A minibinder against a DUF4296 domain-containing protein

The target was a DUF4296 domain-containing protein from Ignavibacteria, or possibly one domain of it, with the sequence: MKPVKKDSKIILCSLILLFFSLSCNKNKLSEDVAVKVYVEKIVVEEKYATQPDSIVFYKSKIFSKYNTSEEALKLFMYDLGFKSEFWNNFFKKADEYLIQLKKDRVID

The starting design was a minibinder of 81 residues: NPEEQARELLRKAREIVREVKASDDPDAIREKIKQKKSFVSQAQKLAETAPNKTASLELIGAQSPEVFLAKVILARKEAQQ

Predicted structure:
Amino acid sequence: MKPVKKDSKIILCSLILLFFSLSCNKNKLSEDVAVKVYVEKIVVEEKYATQPDSIVFYKSKIFSKYNTSEEALKLFMYDLGFKSEFWNNFFKKADEYLIQLKKDRVID
Amino acid sequence: NPEEQARELLRKAREIVREVKASDDPDAIREKIKQKKSFVSQAQKLAETAPNKTASLELIGAQSPEVFLAKVILARKEAQQ
């Protein structure tokens, strides 16, 4: 009895810790990832401006690719607005990423 | 007062890029972005002479989602040429 109960509790605790770790990672948006998500989001919204269903579809693919959400990006951008030095650096990185997407012929 | 002049230039900078449309000619978009940079540069120069220069003045005028959108519109038009 003890080994089975002990193993079940250990497995349950491990699953809880793994789930908690995944939730924490999903809620933390790094600056480098935020730059990519932001830029790709704006490109999709502009490219498909007259096709709302396409915007929804491709935005969901972007968020899934980076394991994040539109809400996480909104919070990141809101917090960024209170940090003037980080605001300028963020858009500098966004400009650089857009240039790279042009070179890679992603922009059409 | 140099700070007030810098704020007015930053206001002009924000306004000029908000006028960018997807239908605009690429040269017109480039000119609007160039004019925005000129206004920001003039404002930064004035802010450097002010006794109480603030980083928030530079933040509000220099970069924005609207400027970035204008750059995306321009990049797409250039890719189609």
């Amino acid at each position: 009895m003890k080994p089975v109960k002990k193993d079940s509790k250990i497995i349950l605790c491990s699953l809880i810790l793994l789930f908690f770790s995944l939730s924490c990672n999903k809620n933390k948006l790094s600056e480098d990832v935020a730059v990519k998500v932001y830029v790709e989001k704006i490109v999709v919204e502009e490219k498909y401006a007259t096709q709302p269903d396409s915007i929804v579809f491709y935005k969901s693919k972007i968020f899934s690719k980076y394991n994040t959400s539109e809400e996480a990006l909104k919070l990141f951008m809101y917090d960024l607005g209170f940090k003037s030095e980080f605001w300028n650096n963020f858009f500098k990185k966004a400009d650089e990423y857009l240039i790279q997407l042009k070179k890679d012929r992603v922009i059409d | 007062n140099p700070e007030e002049q810098a704020r007015e230039l930053l206001r002009k900078a924000r306004e000029i890029v908000r006028e960018v449309k997807a239908s605009d000619d690429p040269d017109a978009i480039r000119e609007k972005i160039k004019q925005k940079k000129s206004f920001v540069s003039q404002a930064q120069k004035l802010a450097e002479t002010a006794p109480n220069k603030t980083a928030s003045l530079e933040l509000i005028g220099a970069q924005s989602p609207e400027v970035f959108l204008a750059k995306v519109i321009l990049a797409r038009k250039e890719a189609q040429q």

The site was largely helical. Target residues Tyr38, Val39, Ile42, Val43, Trp87, Phe91, Ala94 and Leu98 formed a hydrophobic surface, bordered by the charges of Glu46, Asp95 and Lys102 and by the terminal Ile107 and Asp108. The binder's third helix laid Pro65, Phe68 and Val72 on this surface, while its Lys71, Arg76 and Glu78 formed salt bridges at the border. All structures and binding effects described here were computed, and none was measured. Each mutant was made from, and compared with, the best design so far, called the incumbent.

The first mutant, F68Y/A75V/A79I, was predicted to impair binding severely. In the incumbent, binder Phe68 lay among the target's Tyr38, Val39, Ile42, Phe91, Ala94 and Leu98, while binder Ala75 and Ala79 rested on target Lys102 and Ile107. The mutant could not be placed reliably. A hydroxyl in nonpolar surroundings or the added bulk might have been responsible, but the effects were not separable.

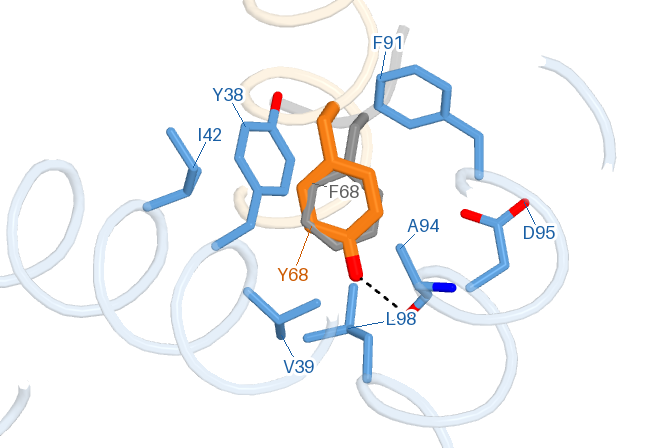
F68Y is shown near target Tyr38, Phe91, Ala94 and Leu98, with the old side chain gray, the new one orange and target residues blue. These views use one predicted model apiece and draw its polar contacts as dashes; only those that persist from model to model count as bonds in the text.

With K71N, computed binding went down. The binder's lysine had lain against target Asp95 in a salt bridge, whereas the shorter, neutral asparagine offered only a hydrogen bond. Binder Ala75 also lost contact with target Lys102. The acidic partner apparently favored a long, positively charged side chain.

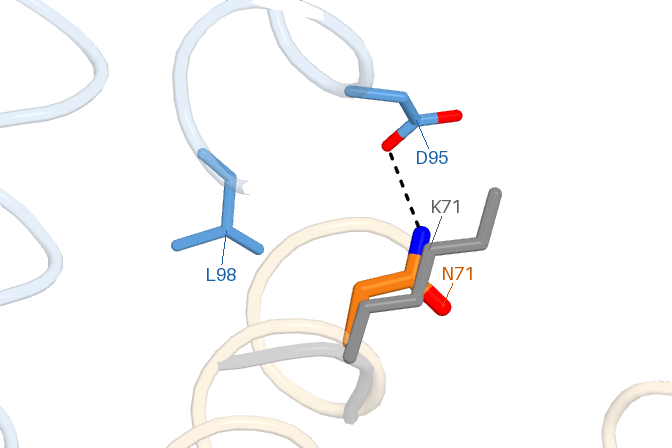
K71N is shown with target Asp95 and Leu98.

Q63E/F68I/V72N was far inferior by the score, and its bound arrangement was uncertain. Binder Gln63 had touched target Trp87, Asn88 and Phe91, and binder Val72 had fitted against target Ile42, Val43, Glu46 and Leu98. Removing the ring at 68 while making position 72 polar plausibly eroded the hydrophobic center, although the new charge at 63 could also have contributed.

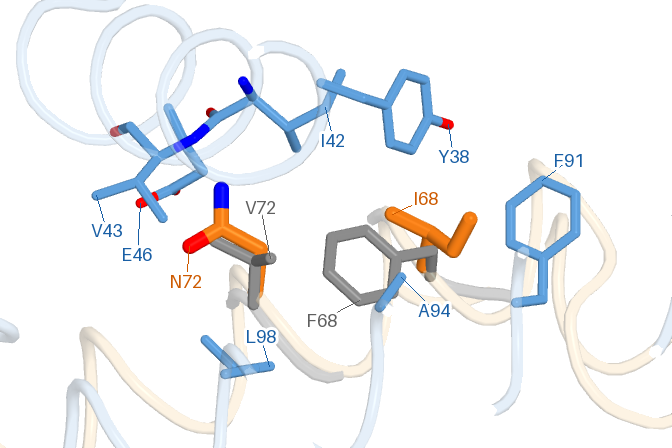
F68I and V72N are overlaid on the incumbent's pose, near target Tyr38, Ile42, Val43, Phe91 and Leu98.

Q80E was predicted to impair binding. Near the end of the third helix, binder Gln80 had formed a hydrogen bond to the backbone of target Asp108. Glutamate only grazed that residue, and binder Leu59 lost contact with target Ser84. Unlike the amide, a carboxylate cannot donate a hydrogen bond, and it may have been repelled by the acidic aspartate.

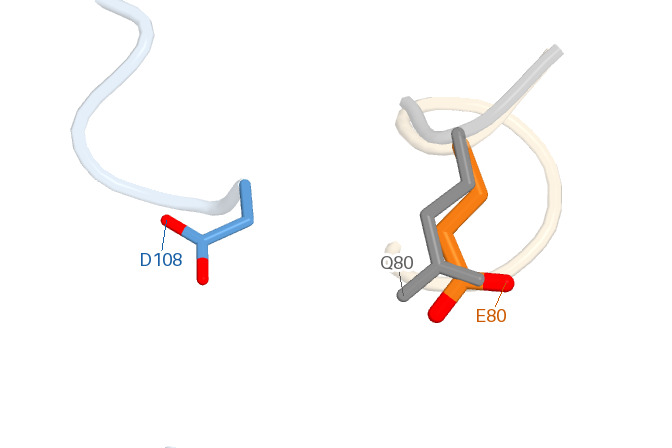
Q80E is shown beside target Asp108.

Computed binding fell sharply with E78D. Binder Glu78 had formed a salt bridge with target Lys102, and no dependable model of the complex emerged with aspartate. Because the charge was kept and only a methylene group removed, reach may have mattered, as may aspartate's lower helix propensity.

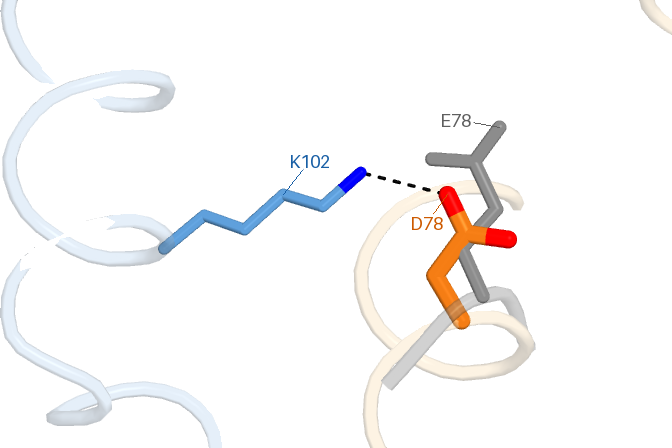
E78D is shown beside target Lys102.

P65M was predicted to improve binding greatly, and the mutant became the incumbent. The binder's proline had touched target Trp87 and Phe91; methionine kept these partners and extended to target Tyr38 and Met77. Nearby, binder Ser64 replaced Gln63 against target Phe91. The backbone hydrogen bond from binder Gln63 to target Trp87 was lost, as was the contact of binder Leu59 with target Ser84. Fuller occupation of the hydrophobic surface by a long, flexible side chain probably outweighed these losses.

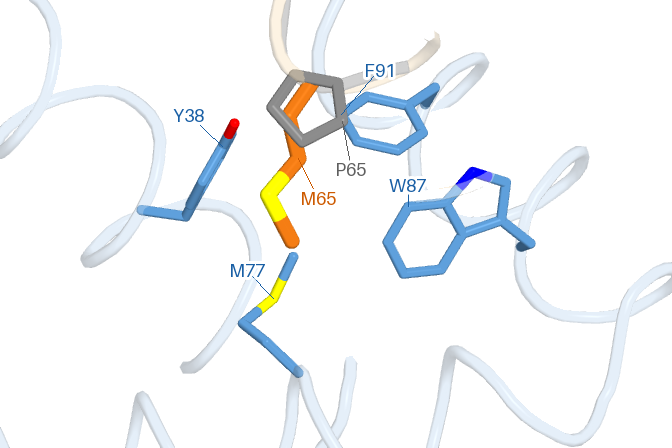
P65M is shown among target Tyr38, Met77, Trp87 and Phe91.

F68Y, now made alone, was inferior by the score. Tyrosine retained most of the phenylalanine's neighbors on the target, exchanged Ile42 for Asp95, and formed a hydrogen bond to the backbone of Ala94. Neither this bond nor gains elsewhere, including a restored salt bridge from binder Arg76 to target Glu46, sufficed. Accommodating the hydroxyl may have cost more in desolvation and fit than it returned.

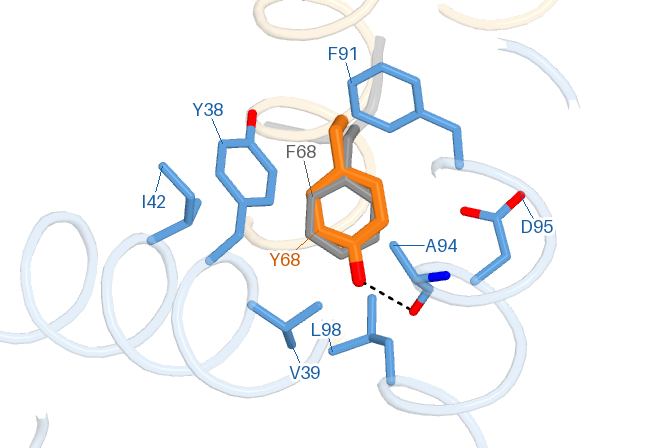
F68Y is shown with target Tyr38, Ile42, Phe91, Ala94 and Asp95.

L57S/E58R/M65Q left computed binding about level and was not kept. Binder Leu57 had scarcely reached the target, but serine formed hydrogen bonds with target Trp87 and the backbone of Gly81, Lys83 and Ser84. Binder Glu58 had rested on target Phe82, whereas arginine bonded to target Tyr78. Of the methionine's partners, binder Gln65 retained only target Phe91. The polar gains may have offset the lost packing.

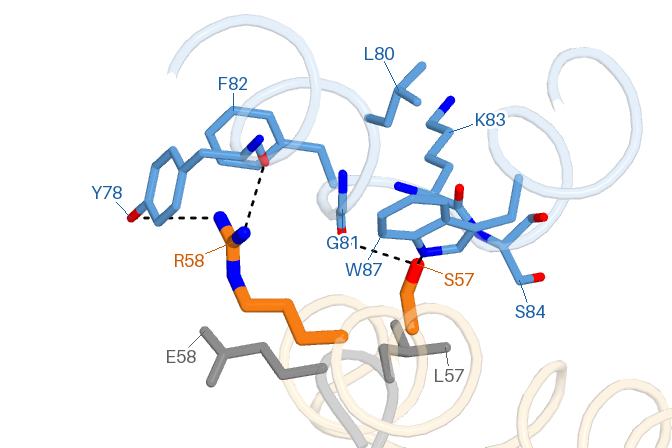
L57S and E58R are shown near target Tyr78, Gly81, Phe82, Ser84 and Trp87.

Q44E was about equal by the score, and the incumbent stood. Gln44, in the binder's second helix, had only brushed target Ser84 and Asn88, and glutamate remained just as marginal beside Asn88. The position seemed too peripheral for its charge to matter.

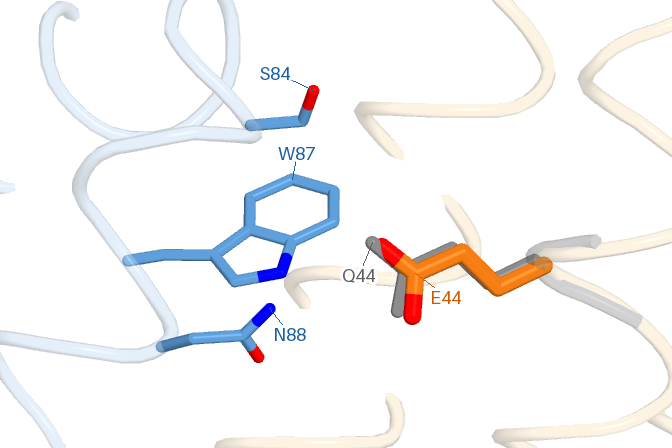
Q44E is shown with target Ser84, Trp87 and Asn88.

S64R had little predicted effect and was set aside. Like the binder's serine, arginine lay against target Phe91, and it added a hydrogen bond to target Asn88. Such a bond may merely replace bonds to water, giving little net benefit.

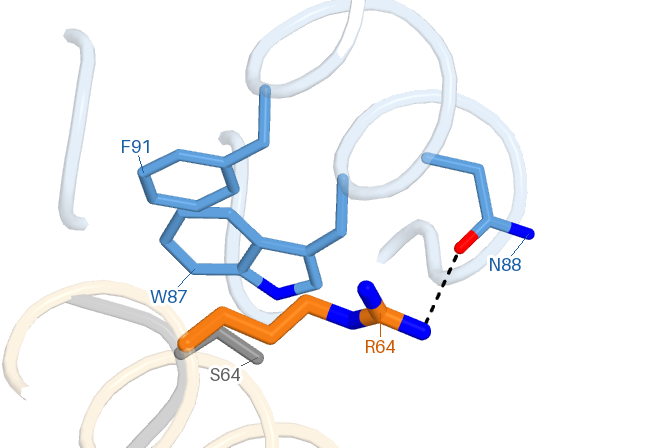
S64R is shown with target Trp87, Asn88 and Phe91.

With L69M/R76Y/A79S, computed binding went down. Binder Met69 and Ser79 sat closer to target Ile42 and Asp108, respectively, than their predecessors had, and binder Tyr76 added target Val43 to the arginine's neighbors. However, the hydrogen bonds from binder Arg76 and Gln80 to the backbone of target Asp108 disappeared. Their loss may have outweighed the added packing, though no single substitution could be blamed.

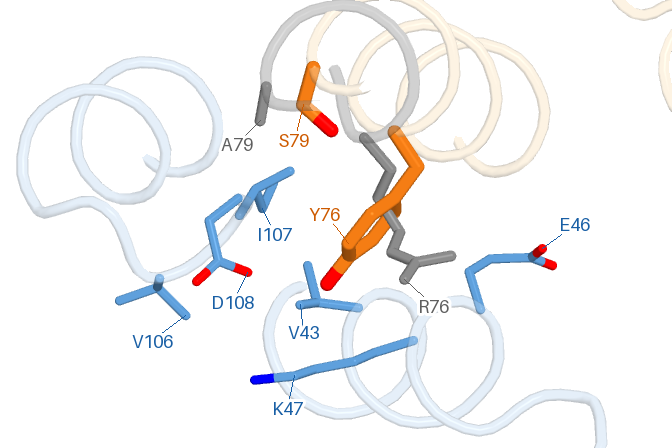
R76Y and A79S are shown near target Val43, Glu46, Lys47, Ile107 and Asp108.

D24N was neutral by the score and was not retained. This binder loop position had no persistent contact with the target as either aspartate or asparagine, which probably explained the indifference.

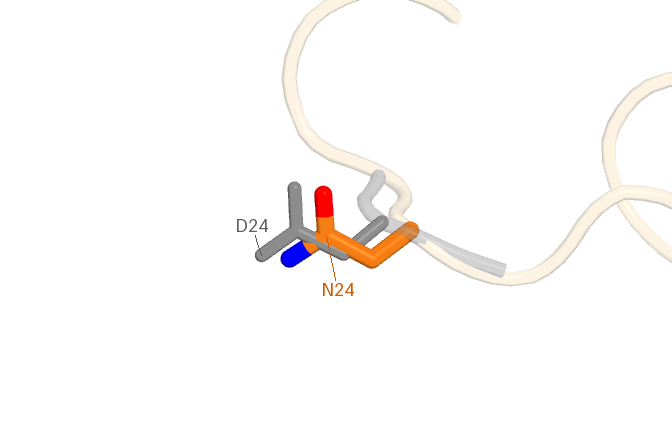
D24N is shown with no target residue close enough to be drawn.

S64R/M65E/V72M was predicted to impair binding severely, and it yielded no trustworthy pose. Since S64R alone had been neutral, suspicion fell on its companions. Glutamate would bring a charge to the aromatic surface covered by binder Met65, and methionine might crowd the space that binder Val72 occupied against target Ile42, Val43 and Leu98.

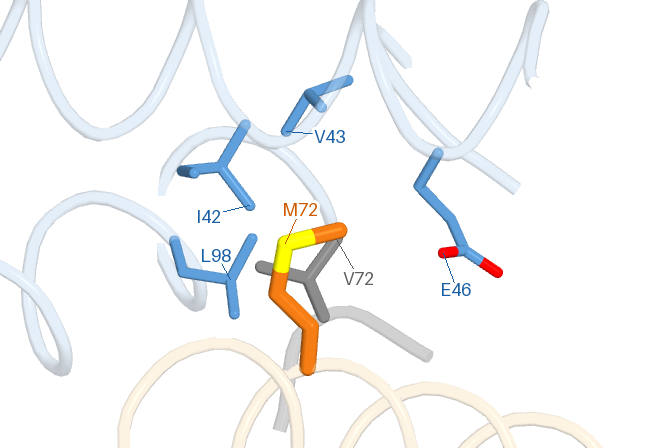
V72M is shown with target Ile42, Val43, Glu46 and Leu98.

Q80Y lowered computed binding. Tyrosine preserved the glutamine's hydrogen bond to the backbone of target Asp108 and also leaned on that residue, while binder Gln44 gained bonds to target Ser84 and Asn88. These contacts did not explain the decline.

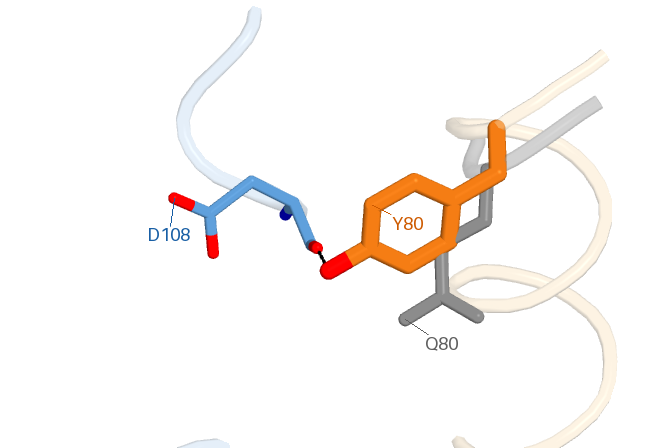
Q80Y is shown beside target Asp108.

Q44W/G61D/E78N was far inferior by the score, with no well-defined placement on the target. Binder Gln44 and Gly61 had been at the fringe of the interface, whereas Glu78 had paired with target Lys102. Loss of that salt bridge was a reasonable suspect given E78D, but the bulky tryptophan or the new aspartate could also have interfered.

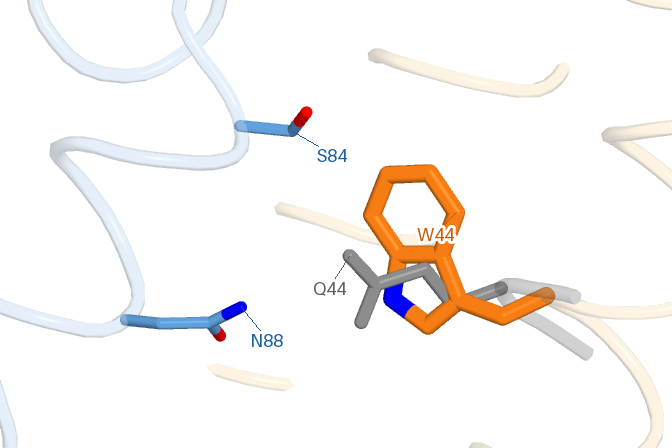
Q44W is overlaid on the incumbent's pose, near target Ser84 and Asn88.

With T54E/E58R/S64R, computed binding went up, and these substitutions joined P65M in a new incumbent. Binder Glu54 rested on target Phe82, as threonine had. Binder Arg58 kept the glutamate's contact with that ring and also lay against target Tyr78, forming hydrogen bonds to its side chain and backbone. Binder Arg64 added target Trp87 and a bond to Asn88 to the serine's contact with Phe91. Arginine's ability to lie along rings while donating hydrogen bonds may have suited this region. Still, S64R alone had been neutral and the others were never isolated, so the gain belonged to the combination.

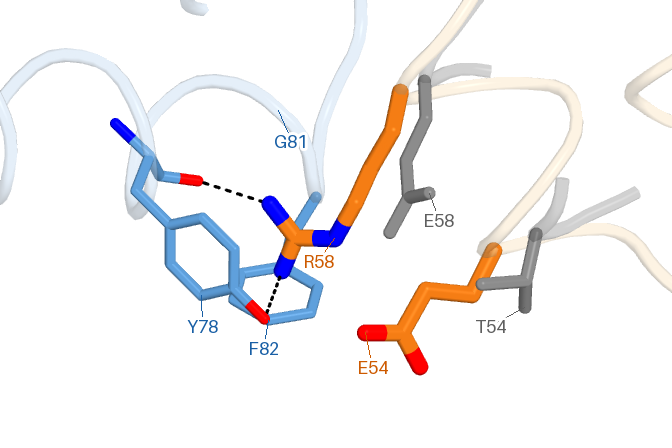
E58R and T54E are shown with target Tyr78, Gly81 and Phe82.

L57S left the score essentially unchanged and was not adopted. Where the binder's leucine had skimmed target Gly81 and Phe82, serine formed a hydrogen bond to the Gly81 backbone. Binder Met65 meanwhile lost contact with target Tyr38, so small effects may have cancelled.

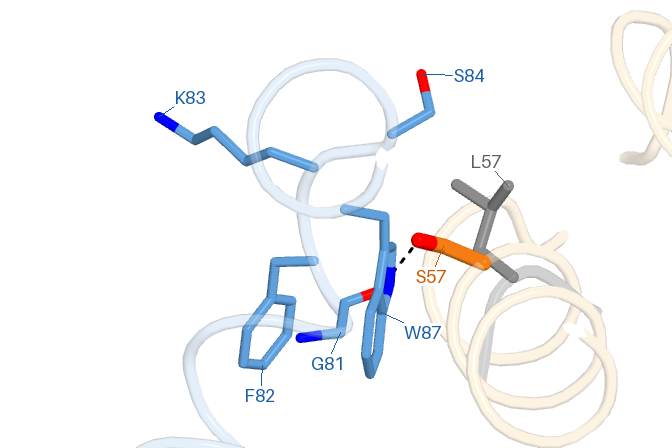
L57S is shown near target Gly81, Phe82, Lys83, Ser84 and Trp87.

A75V was predicted neither to improve nor to impair binding appreciably, and alanine stayed. Valine kept the alanine's contacts with target Leu98 and Lys102 and also reached Ile107. There seemed to be room for a slightly larger side chain, but little reward for it.

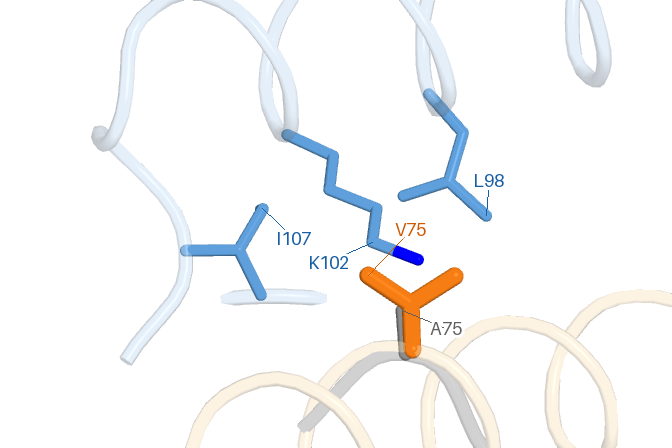
A75V is shown with target Leu98, Lys102 and Ile107.

E15K/A22K/L57S scored on a par with the incumbent and did not replace it. Positions 15 and 22, in the binder's first helix, made no lasting target contact before or after substitution. Binder Ser57 again bonded to the backbone of target Gly81 without evident benefit.

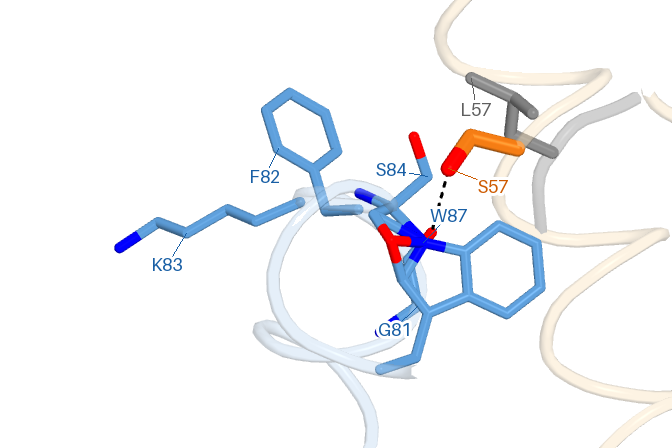
L57S is shown in the triple mutant, near target Gly81, Phe82, Ser84 and Trp87.

The best design overall was therefore T54E/E58R/S64R/P65M, far superior to the start by the score and with a confidently predicted interface. Its sequence was: NPEEQARELLRKAREIVREVKASDDPDAIREKIKQKKSFVSQAQKLAETAPNKEASLRLIGAQRMEVFLAKVILARKEAQQ

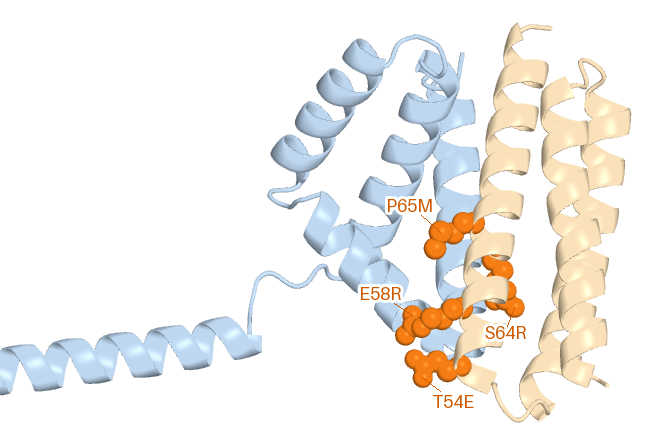
The whole final complex is shown with the target pale blue, the binder pale orange and the side chains that differ from the start as orange spheres.

The predictions favored a helix with a closely fitted nonpolar center: binder Met65 against target Tyr38, Met77, Trp87 and Phe91, binder Phe68 among target Val39, Phe91, Ala94 and Leu98, and binder Val72 against target Ile42 and Val43, although Val72 was never varied alone. Around this center they favored long side chains of complementary charge, with binder Lys71 facing target Asp95 and binder Glu78 facing target Lys102. Binder Arg76 and Gln80 supplied hydrogen bonds to target Asp108 at one end of the site. At the other, binder Glu54, Arg58 and Arg64 were favored as a set against target Tyr78, Phe82, Trp87 and Asn88.

The changes to avoid, by the same predictions, were a ring hydroxyl at binder position 68, shorter salt-bridging or neutral side chains at 71 and 78, and glutamate or tyrosine at 80. Combined mutants also cautioned, less directly, against a negative charge at 65, a polar or longer residue at 72 and tyrosine at 76. An extra peripheral hydrogen bond did little by itself, and the largest predicted gain came with a side chain that reached farther across the target's hydrophobic surface.